Client: The target is ABC-three component system middle component 8, from Eubacteriales, possibly just one domain of it: MIKPTKFLNLNTCILKISSEILSILIEEKSITFSDLQSKLLKDSNEDYEYNFLPSIDFLFLLGKIKYSPKTDILELIQ

The starting nanobody, numbered sequentially along its chain, is: QVQLVETGGGLVQPGGSLRLSCTASGFTYDPFLMTWYRQAPGKQRELVAVIRVSDDKTNYTDSVRGRFTISRDNTKNMVYLQMNSLKPEDTAVYYCNVSGSDSWGQGTQVTVSS

Predicted complex (target, then binder):
């Protein structure tokens, strides 16, 4: 039996939060980083606060999003 | 507590190169991702490059693709950014970060000026 580790639990949270971010972007097409963070952390728990930025980094790694620092806008990449 | 120390910044002419280093310490776990961010005056901090620890898969923001290379030392929690063909618009404070940390280092200033 494989026991959960802290590293394994962190990856699971990142995948979950990344999926939620993608769902928001599919619906809204684009959103500011600030608005996205507020939307996800509205009913926040520690896992979301801790893993929000890593989830953005993960989606960026996968080539799914881009960020425009002049406008603070995150966009889904087709 | 994770501590991040960025080094290697400086003043360089357009077309020049710099190599940034990040020493990460204080981990009680292996990070999933390591990243470089930058923040120019009057702008939001933006992601520049990301590397996945498990397999070294990388991606870059479009403005640096082909000019910057992120890498890391597999035996240490160290990450590097090789910056070639530098442009004035690359002028910024550069920060590294690791997944699972919500703290930032002091950053290292990169200034590209003729």
């Amino acid at each position: 039996m494989i026991k959960p580790t802290k590293f394994l639990n962190l990856n699971t949270c990142i995948l979950k939060i990344s999926s939620e971010i993608l769902s928001i972007l599919i619906e809204e097409k684009s959103i500011t980083f600030s608005d996205l963070q507020s939307k996800l952390l509205k009913d926040s728990n520690e896992d979301y606060e801790y893993n929000f930025l890593p989830s953005i980094d993960f989606l960026f790694l996968l080539g799914k999003i881009k960020y425009s620092p002049k406008t603070d806008i995150l966009e889904l990449i087709q | 507590q994770v501590q991040l120390v960025e080094t290697g910044g400086g003043l360089v002419q357009p077309g020049g190169s710099l190599r940034l280093s990040c020493t990460a310490s204080g981990f009680t776990y292996d990070p999933f991702l390591m990243t470089w961010y930058r923040q120019a005056p009057g702008k939001q901090r933006e992601l520049v490059a990301v590397i996945r620890v498990s397999d070294d898969k990388t991606n870059y923001t479009d403005s640096v693709r082909g000019r910057f290379t992120i890498s890391r030392d597999n035996t240490k929690n160290m990450v590097y950014l090789q910056m070639n063909s530098l442009k004035p618009e690359d002028t910024a404070v550069y920060y590294c970060n690791v997944s699972g940390s919500d703290s930032w280092g002091q950053g290292t200033q990169v200034t590209v000026s003729s």

Consultant: Every structure and binding outcome here is computed, and none is backed by experiment.

Client: I'm thinking about p.Phe32His, p.Thr35Ile and p.Thr58Pro for the binder. Worth it?

Consultant: Probably not; binding is predicted to fall sharply. In the starting binder, CDR1's Phe32 rests against target Asn11, Ile14 and Phe58, while Thr35 grazes target Asp57 and CDR2's Thr58 grazes target Leu61. The new design cannot be placed reliably, and no single swap can be blamed.

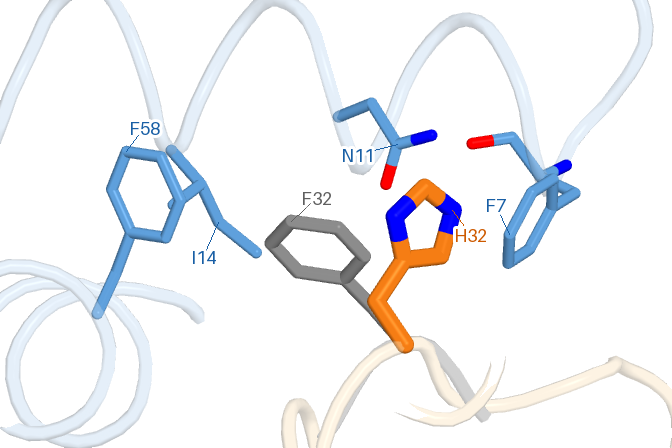
The p.Phe32His swap, old side chain gray and new orange, with target residues including Asn11, Ile14 and Phe58 in blue. Throughout, dashed lines are the polar contacts of just the one model drawn; the description keeps to bonds found in a majority of the models.

Client: Do p.Phe32Ser, p.Thr35Arg and p.Asn59Ile together tend to improve or spoil binding?

Consultant: They are predicted to spoil it badly. Binder Asn59, in CDR2, hydrogen-bonds to the backbone of target Phe60 and leans on Phe60 and Leu61. Isoleucine's side chain cannot make that bond, but with three swaps and no dependable bound model, the cause stays open.

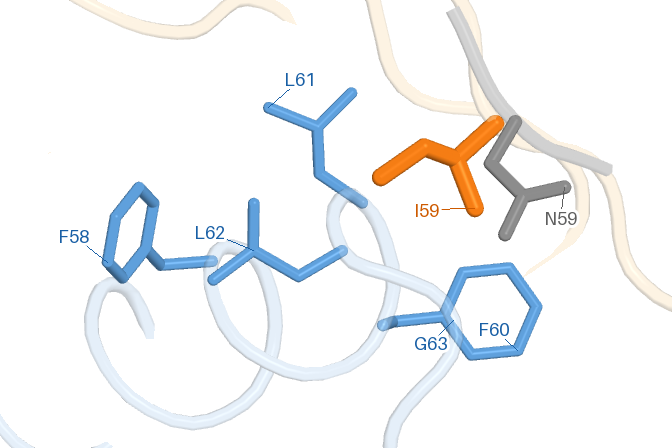
The p.Asn59Ile swap beside target Phe60 and Leu61.

Client: Can you tell me whether p.Leu33Ser damages the interface?

Consultant: Yes, predicted binding suffers severely. The binder's Leu33, in CDR1, lies against target Asp57 and Phe58. The serine design finds no convincing placement, perhaps because a small polar side chain leaves that aromatic ring uncovered.

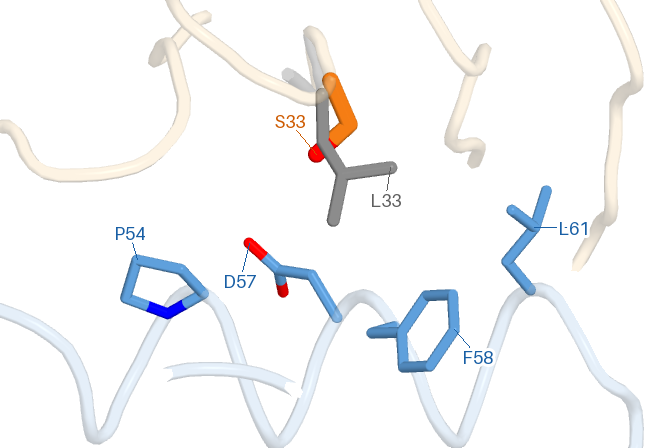
The p.Leu33Ser swap with target Asp57 and Phe58.

Client: Does p.Phe32Thr favour binding or disfavour it?

Consultant: It disfavours it, by prediction. The swap removes the ring that meets target Asn11, Ile14 and Phe58. Threonine may be too short to replace it, though the new contacts are uncertain.

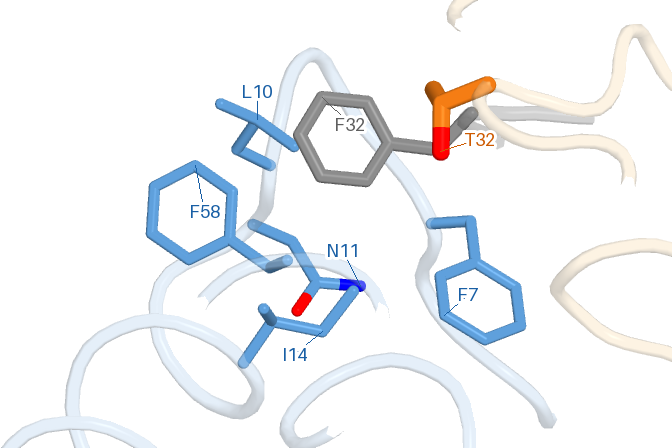
The p.Phe32Thr swap near target Asn11, Ile14 and Phe58.

Client: True or false: p.Leu33Phe would boost affinity.

Consultant: False; predicted affinity drops steeply, with no clear bound arrangement. Since serine also fares badly here, the surface at target Asp57 and Phe58 seems to need leucine's size and shape as well as its hydrophobicity.

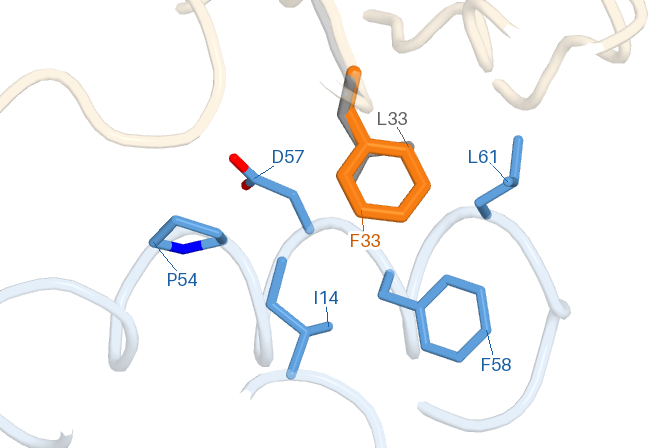
The p.Leu33Phe swap beside target Pro54, Asp57 and Phe58.

Client: What is the expected affinity change for p.Phe32Glu, p.Lys57Met and p.Thr58Val together?

Consultant: An increase is expected, making this the running best. Binder Glu32 only brushes target Asn11 and Ile14, giving up phenylalanine's closer packing. In CDR2, Met57 rests on target Leu61 as lysine does, and Val58 skims it as threonine does. Binder Asn59 gains a hydrogen bond to that leucine's backbone. Less polar neighbours may suit the leucine, but the swaps' contributions cannot be separated.

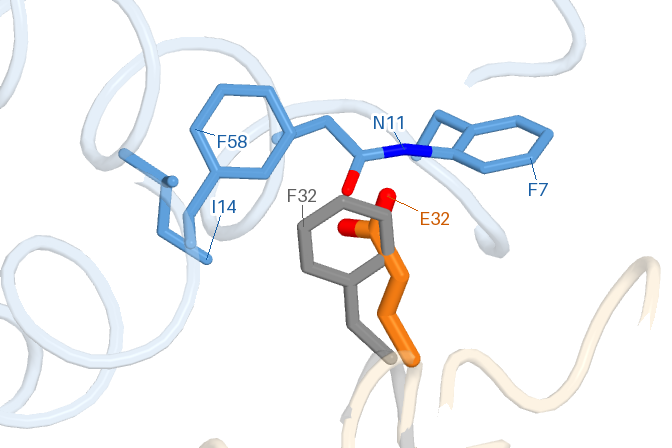
The p.Phe32Glu swap with target Asn11, Ile14 and Phe58.

Client: On that design, I'm considering p.Val50Tyr, p.Arg52Ile and p.Val58Phe. Worth it?

Consultant: Probably not; a large loss of binding is predicted. These CDR2 positions surround target Leu61: binder Val50 and Arg52 press against it, Val58 touches it lightly, and Val50 also meets target Phe60. Two added rings might crowd the patch, but there is no trustworthy structure to show it.

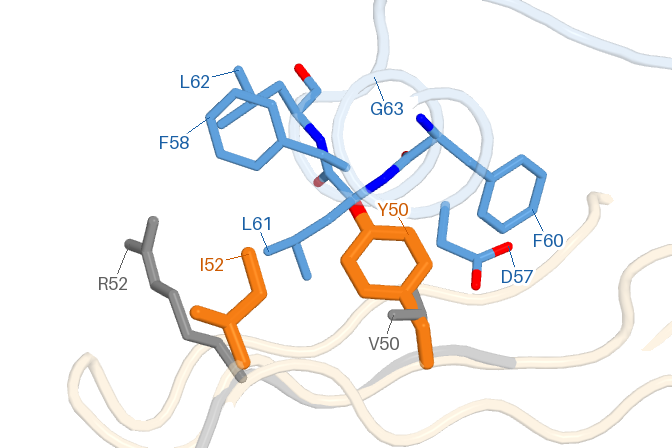
The p.Val50Tyr and p.Arg52Ile swaps near target Phe60 and Leu61.

Client: Does p.Thr35His tend to improve binding or spoil it?

Consultant: It spoils predicted binding considerably. In the running best, CDR1's Thr35 sits against target Asp57. Histidine's ring may not fit there, though this design's placement is unresolved.

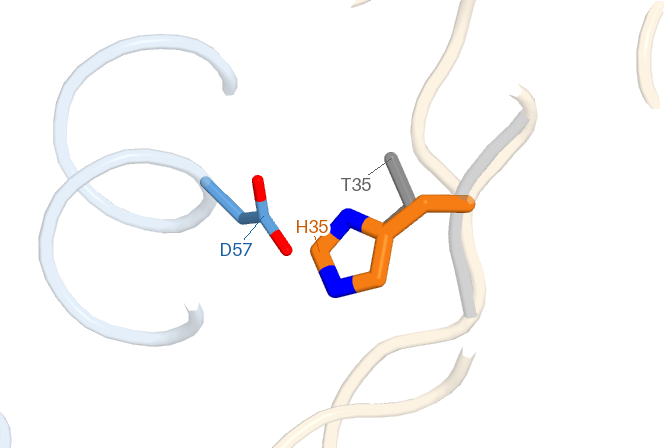
The p.Thr35His swap beside target Asp57.

Client: Would p.Thr35Arg damage the interface?

Consultant: Yes, binding is expected to suffer greatly. Arginine could in principle pair with target Asp57, yet no credible complex emerges. Together with histidine's result, this suggests that room matters more than charge here.

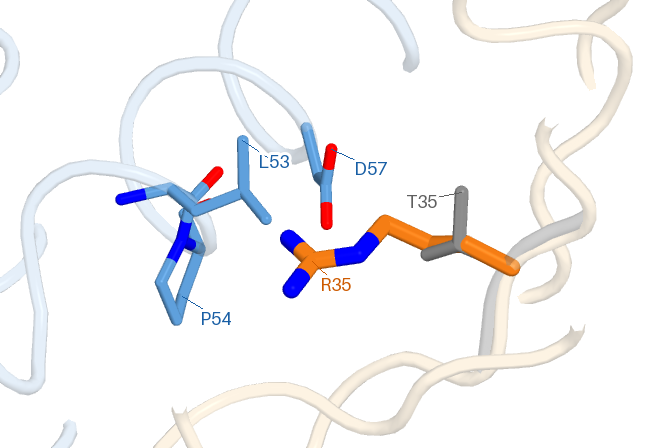
The p.Thr35Arg swap with target Leu53, Pro54 and Asp57.

Client: Does p.Met57Trp favour or disfavour binding?

Consultant: It strongly disfavours it in the predictions, leaving the docking uncertain. The binder's flexible Met57 can mould itself to target Leu61, whereas a broad, rigid indole presumably cannot.

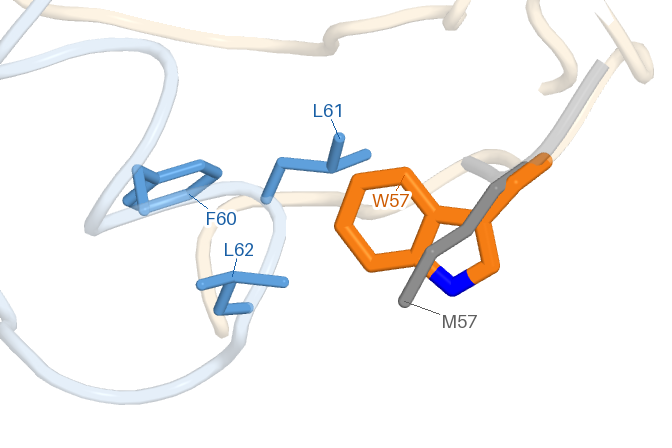
The p.Met57Trp swap near target Phe60, Leu61 and Leu62.

Client: True or false: p.Asn59Thr would raise affinity.

Consultant: False; computed affinity falls a long way. Binder Asn59 hydrogen-bonds to the backbone of both target Phe60 and Leu61. Threonine's contacts cannot be read reliably, but although polar, it probably lacks the amide's reach and geometry.

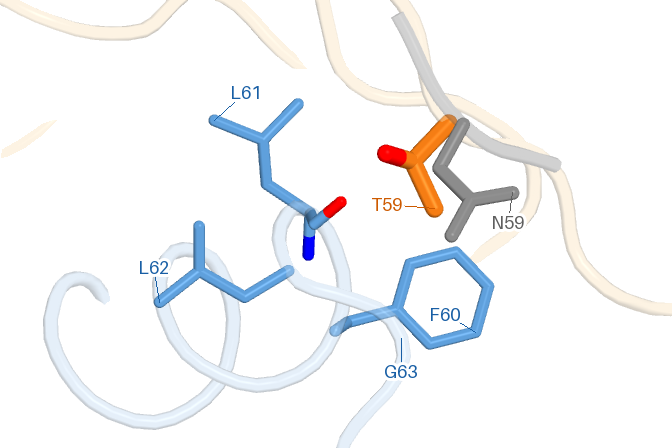
The p.Asn59Thr swap beside target Phe60 and Leu61.

Client: What affinity change is expected for p.Tyr29Gln?

Consultant: A predicted increase, so the swap joins the running best. Neither residue at this CDR1 position keeps steady contact with the target. Over in CDR3, Gly100 regains a backbone hydrogen bond to target Tyr50 that the starting design also has. The effect may be indirect; the local contacts don't explain it.

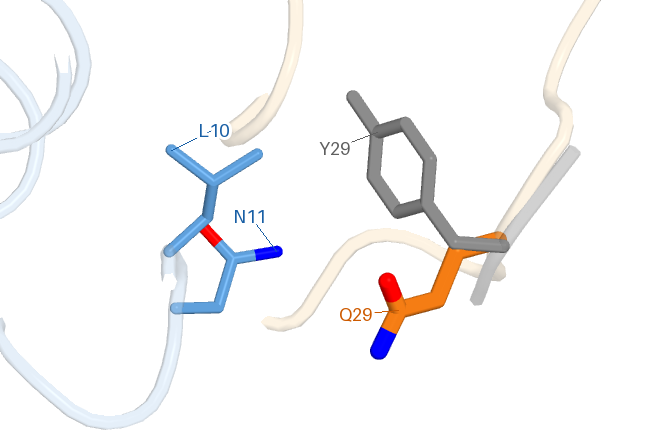
The p.Tyr29Gln swap with target Leu10 and Asn11.

Client: I'm thinking about p.Glu32Ser. Worth it?

Consultant: Probably not; binding is predicted to weaken greatly. Binder Glu32 lightly touches target Asn11 and Ile14, while serine settles against target Asn9 instead. As with threonine earlier, a short side chain seems unsuitable, though such light contacts hardly explain so large a loss.

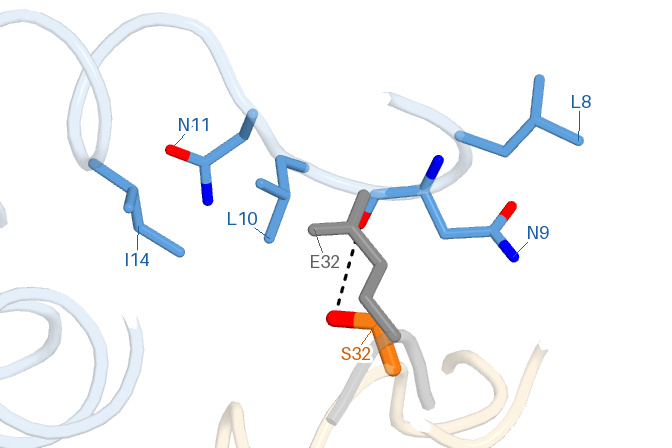
The p.Glu32Ser swap near target Asn9, Asn11 and Ile14.

Client: Is p.Gly100Ala likely to improve or spoil binding?

Consultant: It is predicted to spoil it severely. The binder's backbone hydrogen bond to target Tyr50 survives, so the contacts offer no explanation. CDR3 may depend on a backbone shape that glycine adopts more easily.

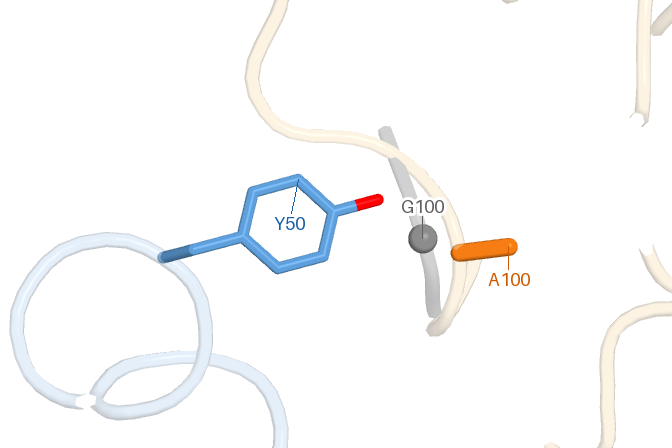
The p.Gly100Ala swap beside target Tyr50.

Client: Can you say whether p.Asp102Leu damages the interface?

Consultant: No, it benefits predicted binding, and this becomes the running best. In CDR3, Asp102 scarcely reaches target Tyr50, whereas leucine lies against it, plausibly because a nonpolar side chain suits the aromatic ring. The gain comes despite binder Val50 losing its contact with target Phe60, and binder Gly100 its hydrogen bond to target Tyr50.

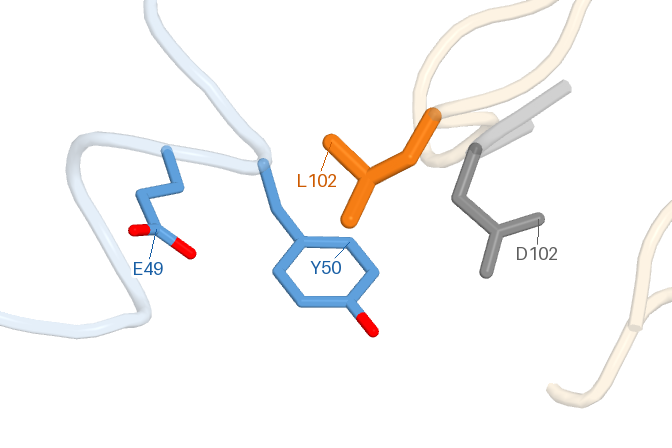
The p.Asp102Leu swap with target Glu49 and Tyr50.

Client: Does p.Gly100Val favour binding or disfavour it?

Consultant: It disfavours it, as modelled. Binder Gly100 now only skims target Tyr50 and Pro54, and valine restores the backbone hydrogen bond to that tyrosine. That bond evidently isn't enough; as with alanine, the cost may lie in losing glycine's flexibility.

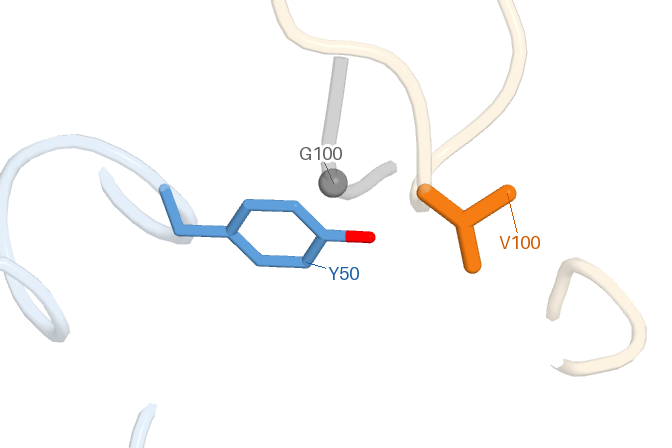
The p.Gly100Val swap near target Tyr50.

Client: Which design is best overall?

Consultant: The one carrying p.Tyr29Gln, p.Phe32Glu, p.Lys57Met, p.Thr58Val and p.Asp102Leu, predicted to bind far better than the start: QVQLVETGGGLVQPGGSLRLSCTASGFTQDPELMTWYRQAPGKQRELVAVIRVSDDMVNYTDSVRGRFTISRDNTKNMVYLQMNSLKPEDTAVYYCNVSGSLSWGQGTQVTVSS

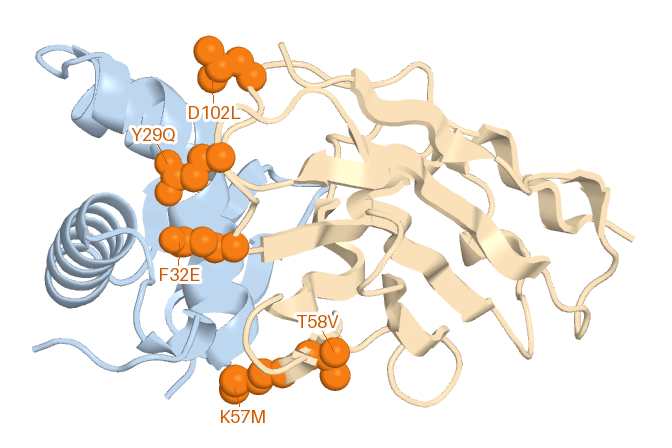
The whole final complex, target pale blue and binder pale orange, with side chains that differ from the start as orange spheres.

Client: What does this target want from a binder?

Consultant: The predictions favour moderately sized nonpolar side chains on its hydrophobic patches: binder Leu33 against target Pro54 and Phe58, binder Val50 and Met57 against target Leu61, and binder Leu102 against target Tyr50. They also favour well-placed polar groups: binder Asn59 bonding to the backbone of target Phe60 and Leu61, and binder Glu32, which in the final model meets target Leu10 and bonds to the backbone of target Asn11.

The framework contributes too, although no swap tests it. Binder Tyr37 hydrogen-bonds to target Asp57 and, with binder Trp104, covers target Leu53. Binder Leu47 meets target Phe60, and binder Lys43, Gln44 and Glu46 gather around target Pro69.

The predictions prefer glutamine to tyrosine at binder position 29, and favour keeping the small Thr35 and Gly100. They argue against short side chains at 32, serine at 33, threonine at 59, arginine at 35, and rings at 33, 35 or 57.